User: A methionine sits between acidic and hydrophobic residues on a mostly helical surface of a DUF4224 domain-containing protein from Pandoraea. How does my nanobody meet this site?

Target: MSLLVTPIFLTKDEIREMTGRVRYKSQALVLSALGIEHKVRPDGSMLVLRAHVEQSLGGVTKTQTRQRVYEIDRSTL

Starting nanobody: QVQLQESGGGLVQPGGSLRLSCAASGSISSYLGAGWYRQPPGKQREWVATILGEAYTVYADSVKGRFAISRDNAKNTVYLQMNDLKPEDTAVYYCNALDYDYVSWGQGTQVTVSS

A model of the two together, with the target as the first chain:
């Protein structure tokens, strides 16, 4: 047991590092493009479950070569 | 669309190390991320590791603590450092690169862990 055990949600710093973006709306677009489920907090910041990141990346392997479907308009085709 | 080519595979004894390279034909600095996958003999391709943005890394449980993914944008290359290799790590290893509209895949490099 450790006080430094990984939080259930990704931190704001982790989301900035993961997406390479500082602005919240830009972060959301990147998360959507990666197929990572997220919600928006009242302050605009991203709410992302850590377990969902791993699940999303694992899901890519099981669906093989499918195009991402989360991007605006282009991702649905 | 970039073309990807893996290299660095080979035969290694249990407990050994290898570093795989994934060279891109063009810039990958604007890509959302890159990853490594493997296909063991007679099995489906499985996820190994992903790097998102510049440095956010995620690993499959089976390789955590043993494998490390990194990228070098100046060389347009993604690496997989594999330490403490086990016979179960025997597979063809593939890299991919993630963009908004497209996922590019390499052709694969064989890694065999055997005494």
């Amino acid at each position: 047991m450790s006080l430094l055990v990984t939080p259930i949600f990704l931190t704001k710093d982790e989301i900035r590092e993961m997406t390479g973006r500082v602005r919240y709306k830009s972060q959301a677009l990147v998360l959507s493009a990666l197929g990572i489920e997220h919600k928006v907090r009242p302050d605009g910041s991203m709410l992302v479950l850590r377990a969902h990141v791993e699940q999303s990346l694992g899901g890519v392997t099981k669906t093989q070569t499918r195009q991402r479907v989360y991007e605006i308009d282009r991702s649905t085709l | 669309q970039v073309q990807l080519q893996e290299s660095g595979g080979g035969l290694v004894q249990p407990g050994g190390s290898l570093r795989l390279s994934c060279a891109a034909s063009g810039s990958i600095s604007s890509y959302l991320g890159a990853g490594w996958y493997r296909q063991p003999p007679g099995k489906q391709r499985e996820w190994v590791a992903t790097i998102l943005g510049e440095a956010y890394t995620v690993y499959a449980d089976s390789v955590k603590g043993r494998f490390a993914i990194s990228r070098d944008n100046a060389k347009n290359t993604v690496y997989l450092q594999m330490n403490d290799l086990k016979p179960e790590d025997t597979a063809v290893y593939y890299c991919n690169a993630l963009d908004y509209d497209y996922v590019s895949w390499g052709q694969g490099t064989q890694v065999t862990v055997s005494s």

Model: All structures and binding outcomes here are computed, not measured. Numbering runs sequentially along each chain, without an antibody scheme.

That methionine, target Met18, touches binder Leu52 and Tyr56 in CDR2 and shares a backbone hydrogen bond with binder Gly53. Binder Leu32 in CDR1, with Leu98 and Tyr100 in CDR3, covers target Val30, Ala33 and Leu34. Binder Trp47, Thr50 and Val58 rest against target Leu57. Each mutant is compared with the parent, the best design so far.

User: Predict the consequence of Leu52Val/Tyr56Val/Tyr102Ser for target engagement.

Model: Probably much weaker engagement. In the parent, Leu52 touches target Met18 and Leu34, and Tyr56 lies across target Glu14, Glu17 and Met18, while Tyr102 in CDR3 has no lasting contact. The mutant cannot be placed reliably. Shortening both CDR2 side chains may be responsible, but their effects are not separated.

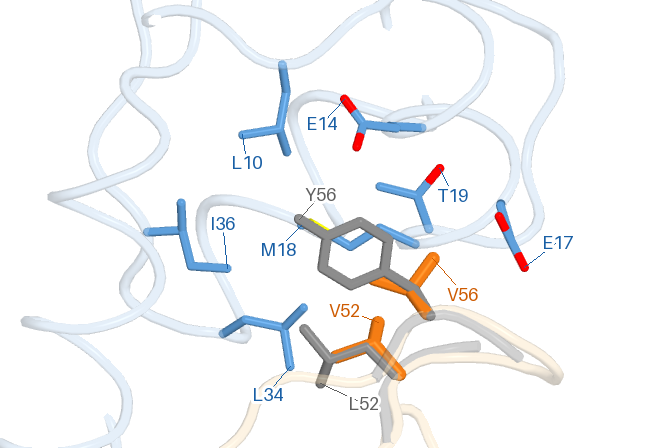
Tyr56Val and Leu52Val overlaid on the parent's pose, with old side chains gray, new ones orange, and target residues including Glu14, Met18 and Leu34 blue. Dashes in these pictures mark polar contacts in a single prediction; the description keeps to bonds found in a majority of the models.

User: What would you expect from Gly33Ser/Leu52Phe/Tyr100Phe?

Model: Expect stronger binding, probably, and this becomes the parent. Phe52 keeps target Met18 and Leu34 and adds Ile36, Val53 and Leu57, suggesting that the ring fills a hydrophobic hollow better than leucine. Phe100 adds target Leu29, and Ser33 in CDR1 grazes target Leu34. The pose shifts, and no single replacement can take the credit.

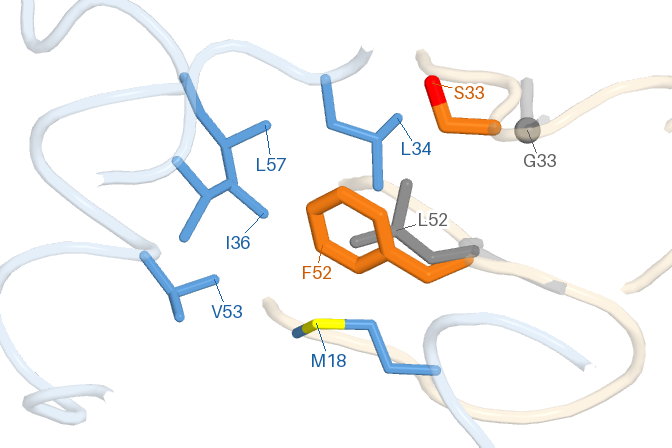
Leu52Phe and Gly33Ser with target Met18, Leu34, Ile36, Val53 and Leu57.

User: Would Leu32Val/Tyr56Gly/Leu98Thr lose grip on the target?

Model: Yes, its predicted grip loosens greatly, with no dependable pose. Glycine removes the Tyr56 side chain, which in this parent hydrogen-bonds to target Glu14 and Arg50. The other replacements shorten two leucines beside target Leu34, so several losses may add up.

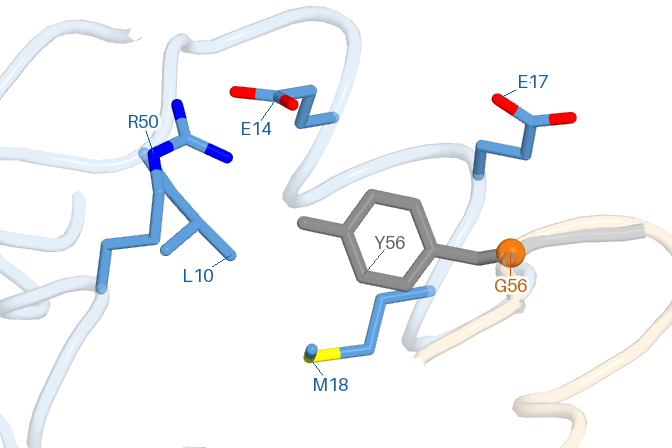
Tyr56Gly overlaid on the parent's pose near target Glu14, Met18 and Arg50.

User: Does Tyr56Thr alone make the binder stick better?

Model: No, predicted binding is far worse, and the placement becomes uncertain. Threonine keeps a hydroxyl but is probably too short to reach tyrosine's hydrogen-bond partners or cover target Glu17 and Met18.

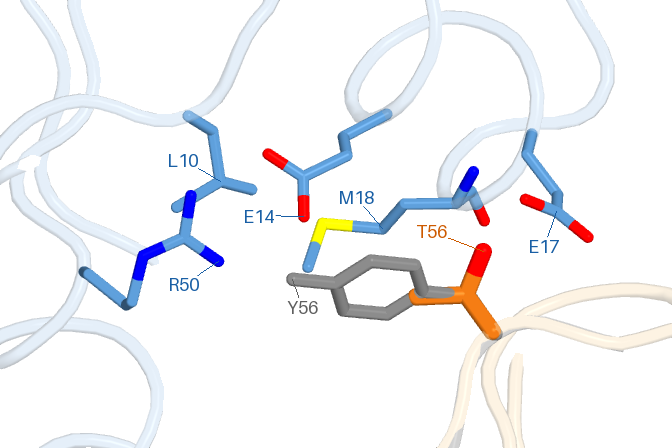
Tyr56Thr overlaid on the parent's pose near target Glu14, Glu17, Met18 and Arg50.

User: How would Leu98Lys affect engagement?

Model: Probably stronger engagement, and Lys98 is carried forward. Leucine only brushes target Ala33 and Leu34, whereas lysine hydrogen-bonds to the backbone of Leu34. A flexible chain ending in a hydrogen-bond donor seems to suit this edge of the hydrophobic patch.

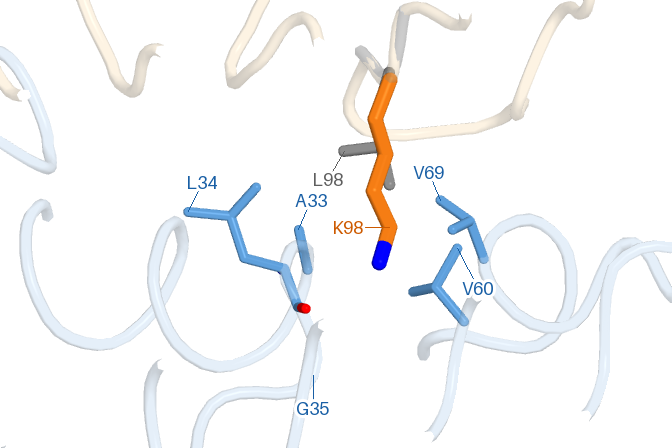
Leu98Lys near target Ala33, Leu34 and Gly35, with the old binder overlaid on the new pose.

User: What should I expect from Phe52Asp/Tyr59Ile?

Model: Expect much weaker binding, with no convincing pose. Aspartate puts a charge where Phe52 meets hydrophobic side chains. That is the likelier cause, since Tyr59 in CDR2 only skims target Glu54, though this pair cannot establish it.

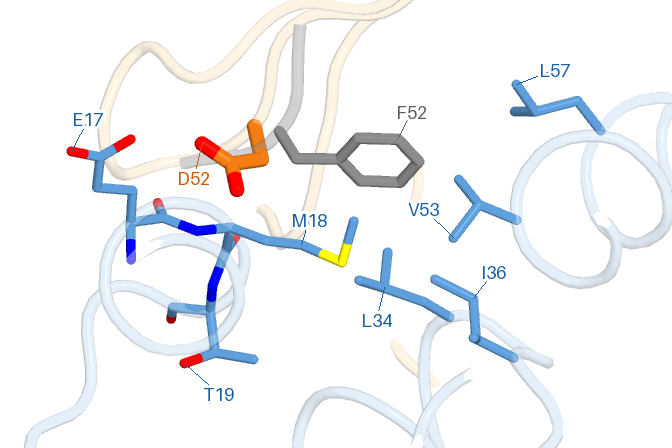
Phe52Asp overlaid on the parent's pose among target Met18, Leu34, Ile36 and Val53.

User: Would Leu32Ile/Tyr56Leu loosen the binder's hold?

Model: Yes, the modelled hold loosens sharply. Leu56 still touches target Glu17 and Met18 but loses both packing and hydrogen bonding with Glu14. In the shifted pose, Ile32 adds target Ala33, and Lys98 bonds to that residue's backbone, gains that apparently fail to compensate.

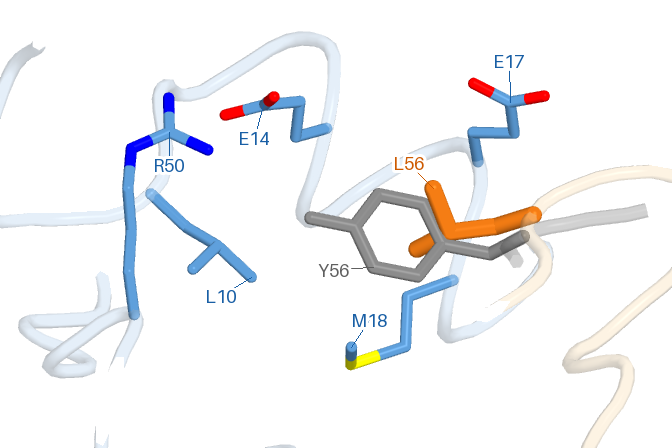
Tyr56Leu with target Glu14, Glu17 and Met18.

User: Does Phe52Asp by itself improve binding?

Model: No, computed binding is far worse, and no reliable arrangement emerges. This replacement is enough to do the damage, probably because it removes the ring's packing and asks a carboxylate to give up water for nonpolar neighbours.

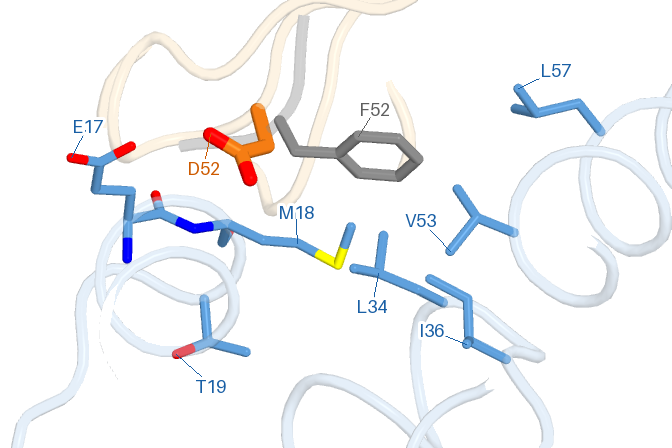
Phe52Asp alone, overlaid on the parent's pose near target Met18, Ile36 and Leu57.

User: Predict the effect of Leu32Pro/Thr50Tyr/Gly53Ser.

Model: Probably far weaker engagement. Pro32 loses target Val30, and Ser53 touches target Met18 without glycine's backbone hydrogen bond. Tyr50 meets target Leu57 as threonine does. Elsewhere, Tyr56 switches its hydrogen bond from target Glu14 to Arg50, and Phe100 leaves target Leu29. Adding proline and removing glycine may both distort the loops.

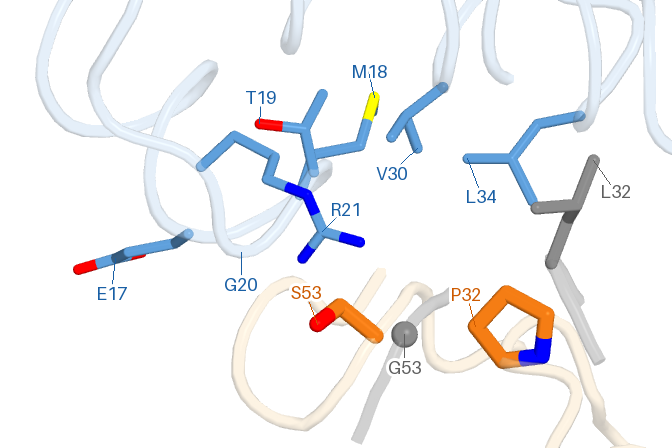
Leu32Pro and Gly53Ser with target Met18, Val30 and Leu34.

User: What would you expect if Phe52Val were applied?

Model: Expect much weaker binding, likely. Valine retains target Met18 and Leu57 but loses Leu34, Ile36 and Val53, while binder Tyr56 loses its bond to target Glu14. Being hydrophobic appears insufficient here without the reach to span the hollow.

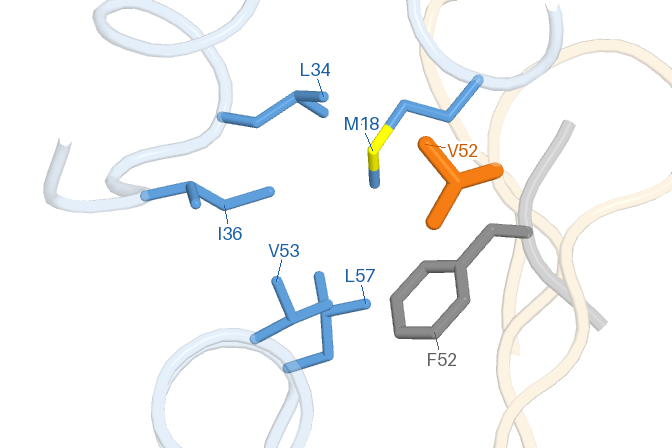
Phe52Val with target Met18, Leu34, Ile36, Val53 and Leu57.

User: Would the Tyr56Phe/Asp101Glu mutant lose grip?

Model: No, its predicted grip stays about the same, and the parent is kept. Phe56 gives up the hydrogen bond but still covers target Glu14, Glu17 and Met18. CDR3 position 101 has no stable contact either way. This suggests that the ring of Tyr56 matters more than its hydroxyl.

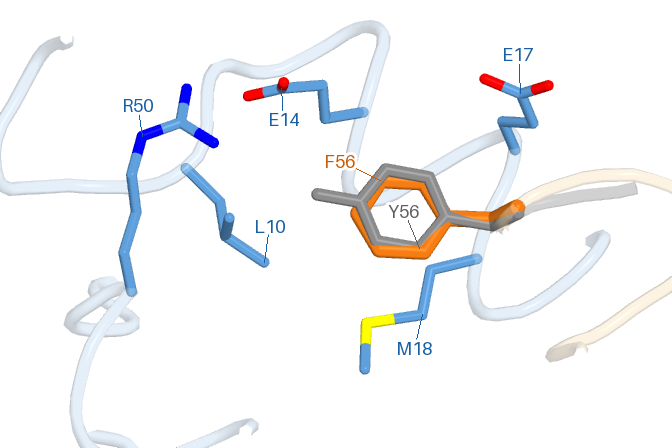
Tyr56Phe with target Glu14, Glu17 and Met18.

User: Does Glu54Tyr/Tyr56Trp/Tyr102Leu stick better?

Model: No, predicted binding is worse. Trp56 adds target Leu10 and Val53 but lacks the bond to Glu14, and binder Trp47 loses target Glu54. Binder Tyr54 in CDR2 grazes target Glu17, while Leu102 makes no lasting contact. The contacts do not clearly explain the decline, since Phe56 lacks that bond too.

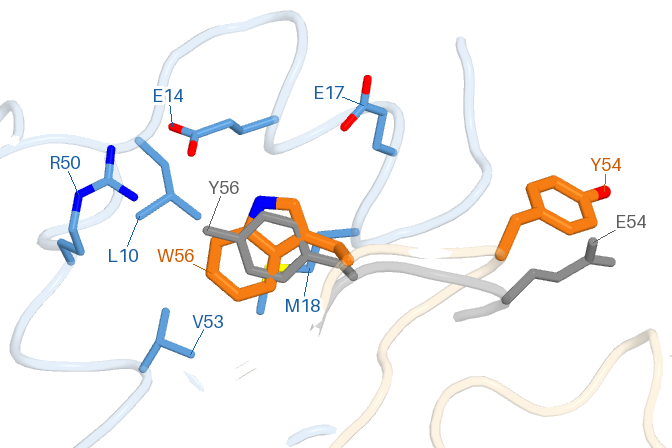
Tyr56Trp and Glu54Tyr with target Leu10, Glu14, Glu17 and Val53.

User: What does Leu32Arg do to engagement?

Model: It probably weakens it greatly, leaving no trustworthy pose. Leucine rests on target Val30 and Leu34, a nonpolar surface that presumably accommodates a long, charged arginine poorly.

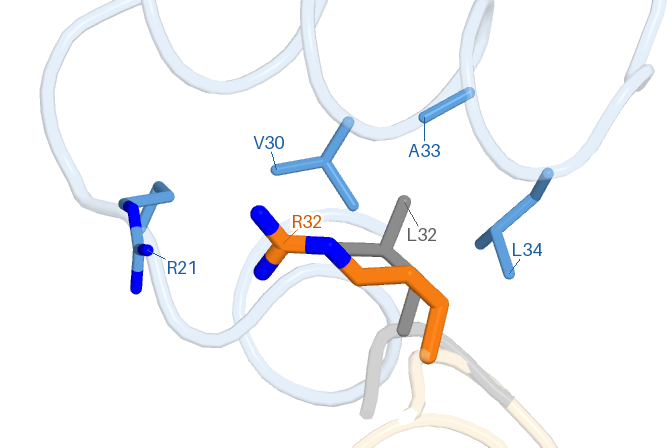
Leu32Arg with target Arg21, Val30, Ala33 and Leu34.

User: What is your expectation for Tyr56Asn/Phe100Trp?

Model: Expect far weaker binding, with the pose unresolved. Asparagine removes the ring over target Met18, while tryptophan may crowd the spot where Phe100 meets target Leu29, Val30 and Ala33. Losing the ring could suffice, so Trp100 cannot be judged separately.

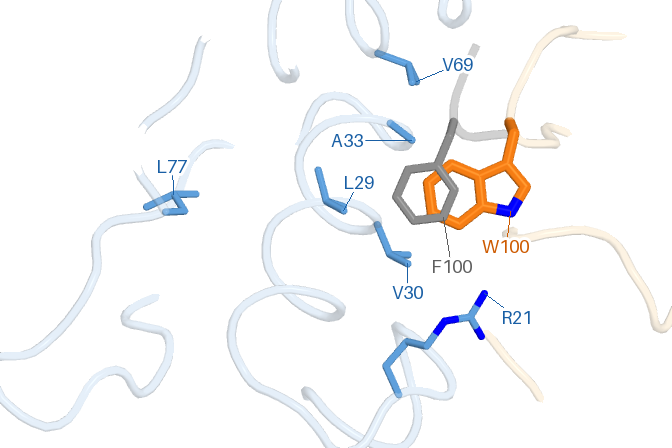
Phe100Trp with target Leu29, Val30 and Ala33.

User: If Leu32Phe/Gly53Phe were made, would it lose grip?

Model: Yes, its expected grip loosens severely, and it has no settled placement. One ring replaces the leucine on target Val30 and Leu34, and the other replaces the glycine bonded to target Met18. Either could be too bulky for so close an approach.

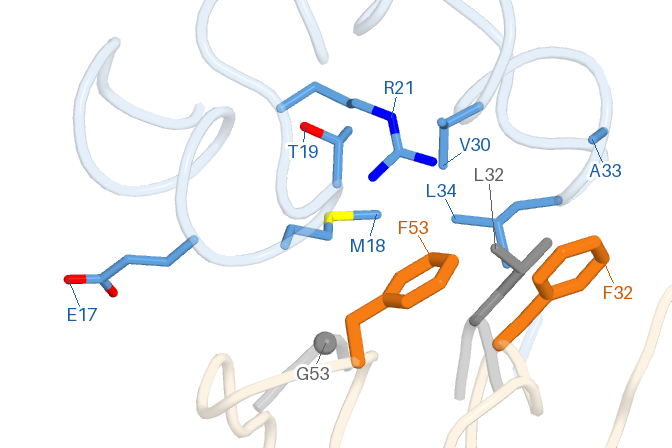
Leu32Phe and Gly53Phe with target Met18, Val30 and Leu34.

User: Does Glu54Gln/Ala55Arg help the binder stick?

Model: Yes, predicted binding improves, making this the parent. In CDR2, Ala55 has no persistent contact, whereas Arg55 lies against target Glu17 and forms a salt bridge with it. Binder position 54 has no steady partner before or after, but removing its negative charge near an acidic patch may also help.

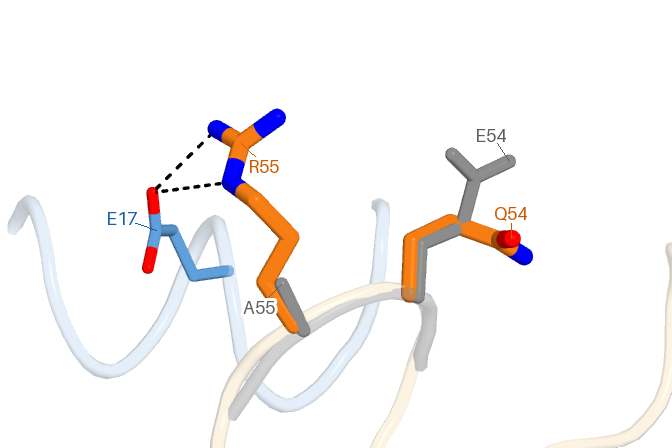
Ala55Arg and Glu54Gln with target Glu17.

User: Predict the consequence of Ser29Asp.

Model: Probably little change in engagement, so the parent stays. Neither side chain at this CDR1 position makes lasting contact with the target, which may be why the charge is tolerated.

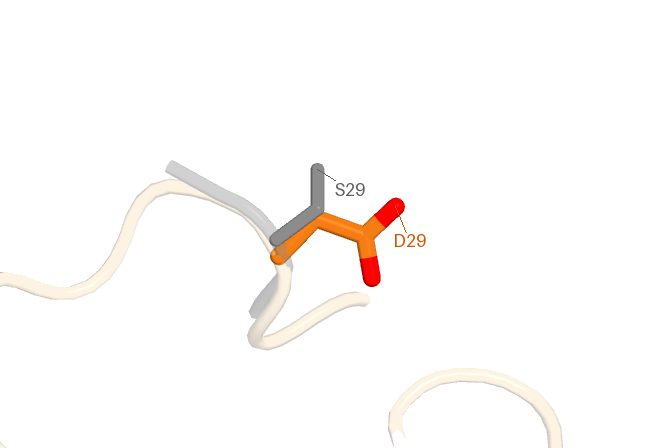
Ser29Asp, with no target residue close enough to be drawn.

User: What would you expect from Phe52Trp/Val58Thr/Tyr102Met?

Model: Expect much weaker binding, likely. Trp52 trades target Leu57 for Ser56. Thr58 meets target Glu54 in place of valine's light contacts with Val53 and Leu57, and Met102 remains unengaged. The pose shifts, costing Tyr56 its bond to target Glu14 and Phe100 its contact with target Leu29. Tryptophan may overfill the hollow, though its effect is not isolated.

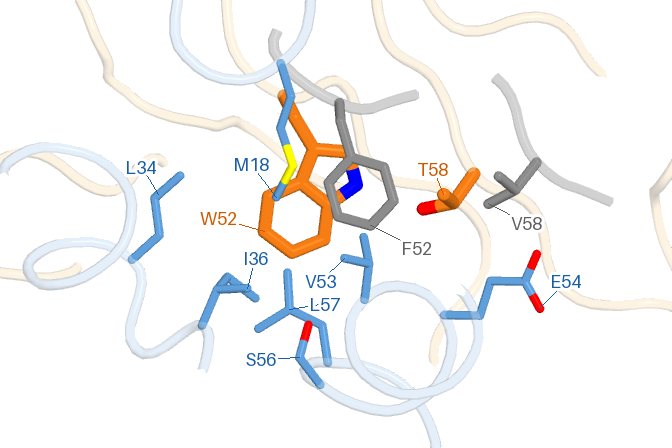
Phe52Trp and Val58Thr with target Met18, Val53, Glu54, Ser56 and Leu57.

User: Would Leu32Tyr/Phe100Tyr weaken the grip?

Model: Yes, the modelled grip is far looser. Tyr32 adds target Ala33, but Tyr100 loses target Leu29 and Val30. The binder moves, and its framework Tyr37 gains a hydrogen bond to the backbone of target Leu57. The larger residue at 32 may displace CDR3, or the added hydroxyls may suit this nonpolar patch poorly.

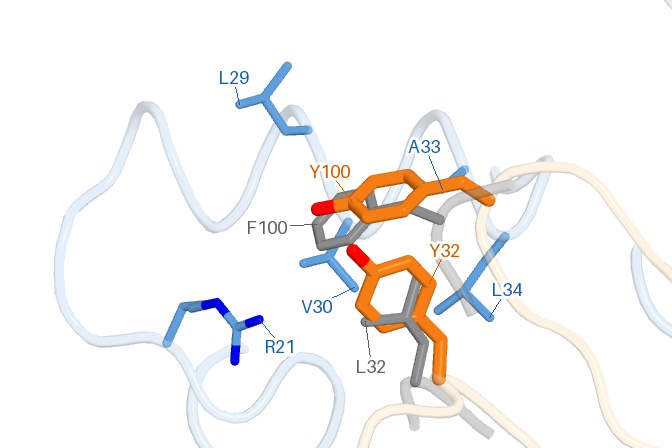
Leu32Tyr and Phe100Tyr with target Leu29, Val30, Ala33 and Leu34.

User: Which design is best overall?

Model: The one carrying Gly33Ser/Leu52Phe/Glu54Gln/Ala55Arg/Leu98Lys/Tyr100Phe. Its predicted binding is far better than the starting nanobody's, and its interface is modelled with confidence.

Final nanobody: QVQLQESGGGLVQPGGSLRLSCAASGSISSYLSAGWYRQPPGKQREWVATIFGQRYTVYADSVKGRFAISRDNAKNTVYLQMNDLKPEDTAVYYCNAKDFDYVSWGQGTQVTVSS

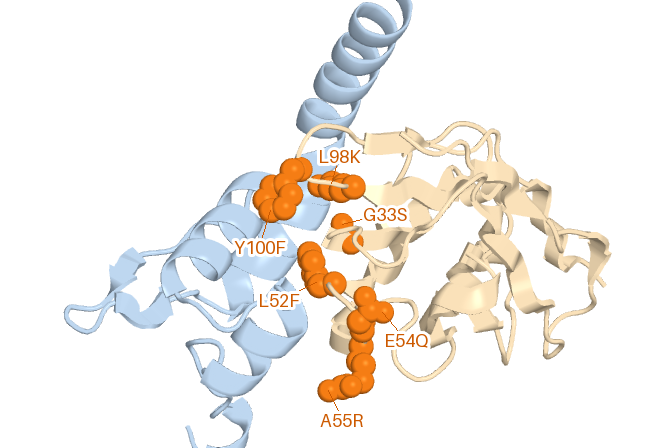
The final complex, with the target pale blue, the binder pale orange and side chains that differ from the start as orange spheres.

User: What does this target want from a binder?

Model: The predictions favor a CDR2 that surrounds target Met18: phenylalanine at binder position 52 for the hydrophobic hollow, glycine at 53 for the close backbone bond, and tyrosine or phenylalanine at 56. Binder Leu32 and Phe100 cover the nonpolar patch around target Val30, while Trp47 and Thr50 rest on target Leu57.

At the edges, they favor binder Arg55 facing target Glu17, seen only together with Gln54. They also prefer lysine to leucine at 98, although its hydrogen bond is not a steady feature of the final model.

They argue most directly against aspartate or valine at 52, threonine at 56 and arginine at 32. Combined replacements also caution against other nonaromatic residues at 56, tryptophan at 52 or 56, and departures from Leu32 or Gly53. The site appears to reward nonpolar side chains of matching size at its centre, with positive charge kept to the rim.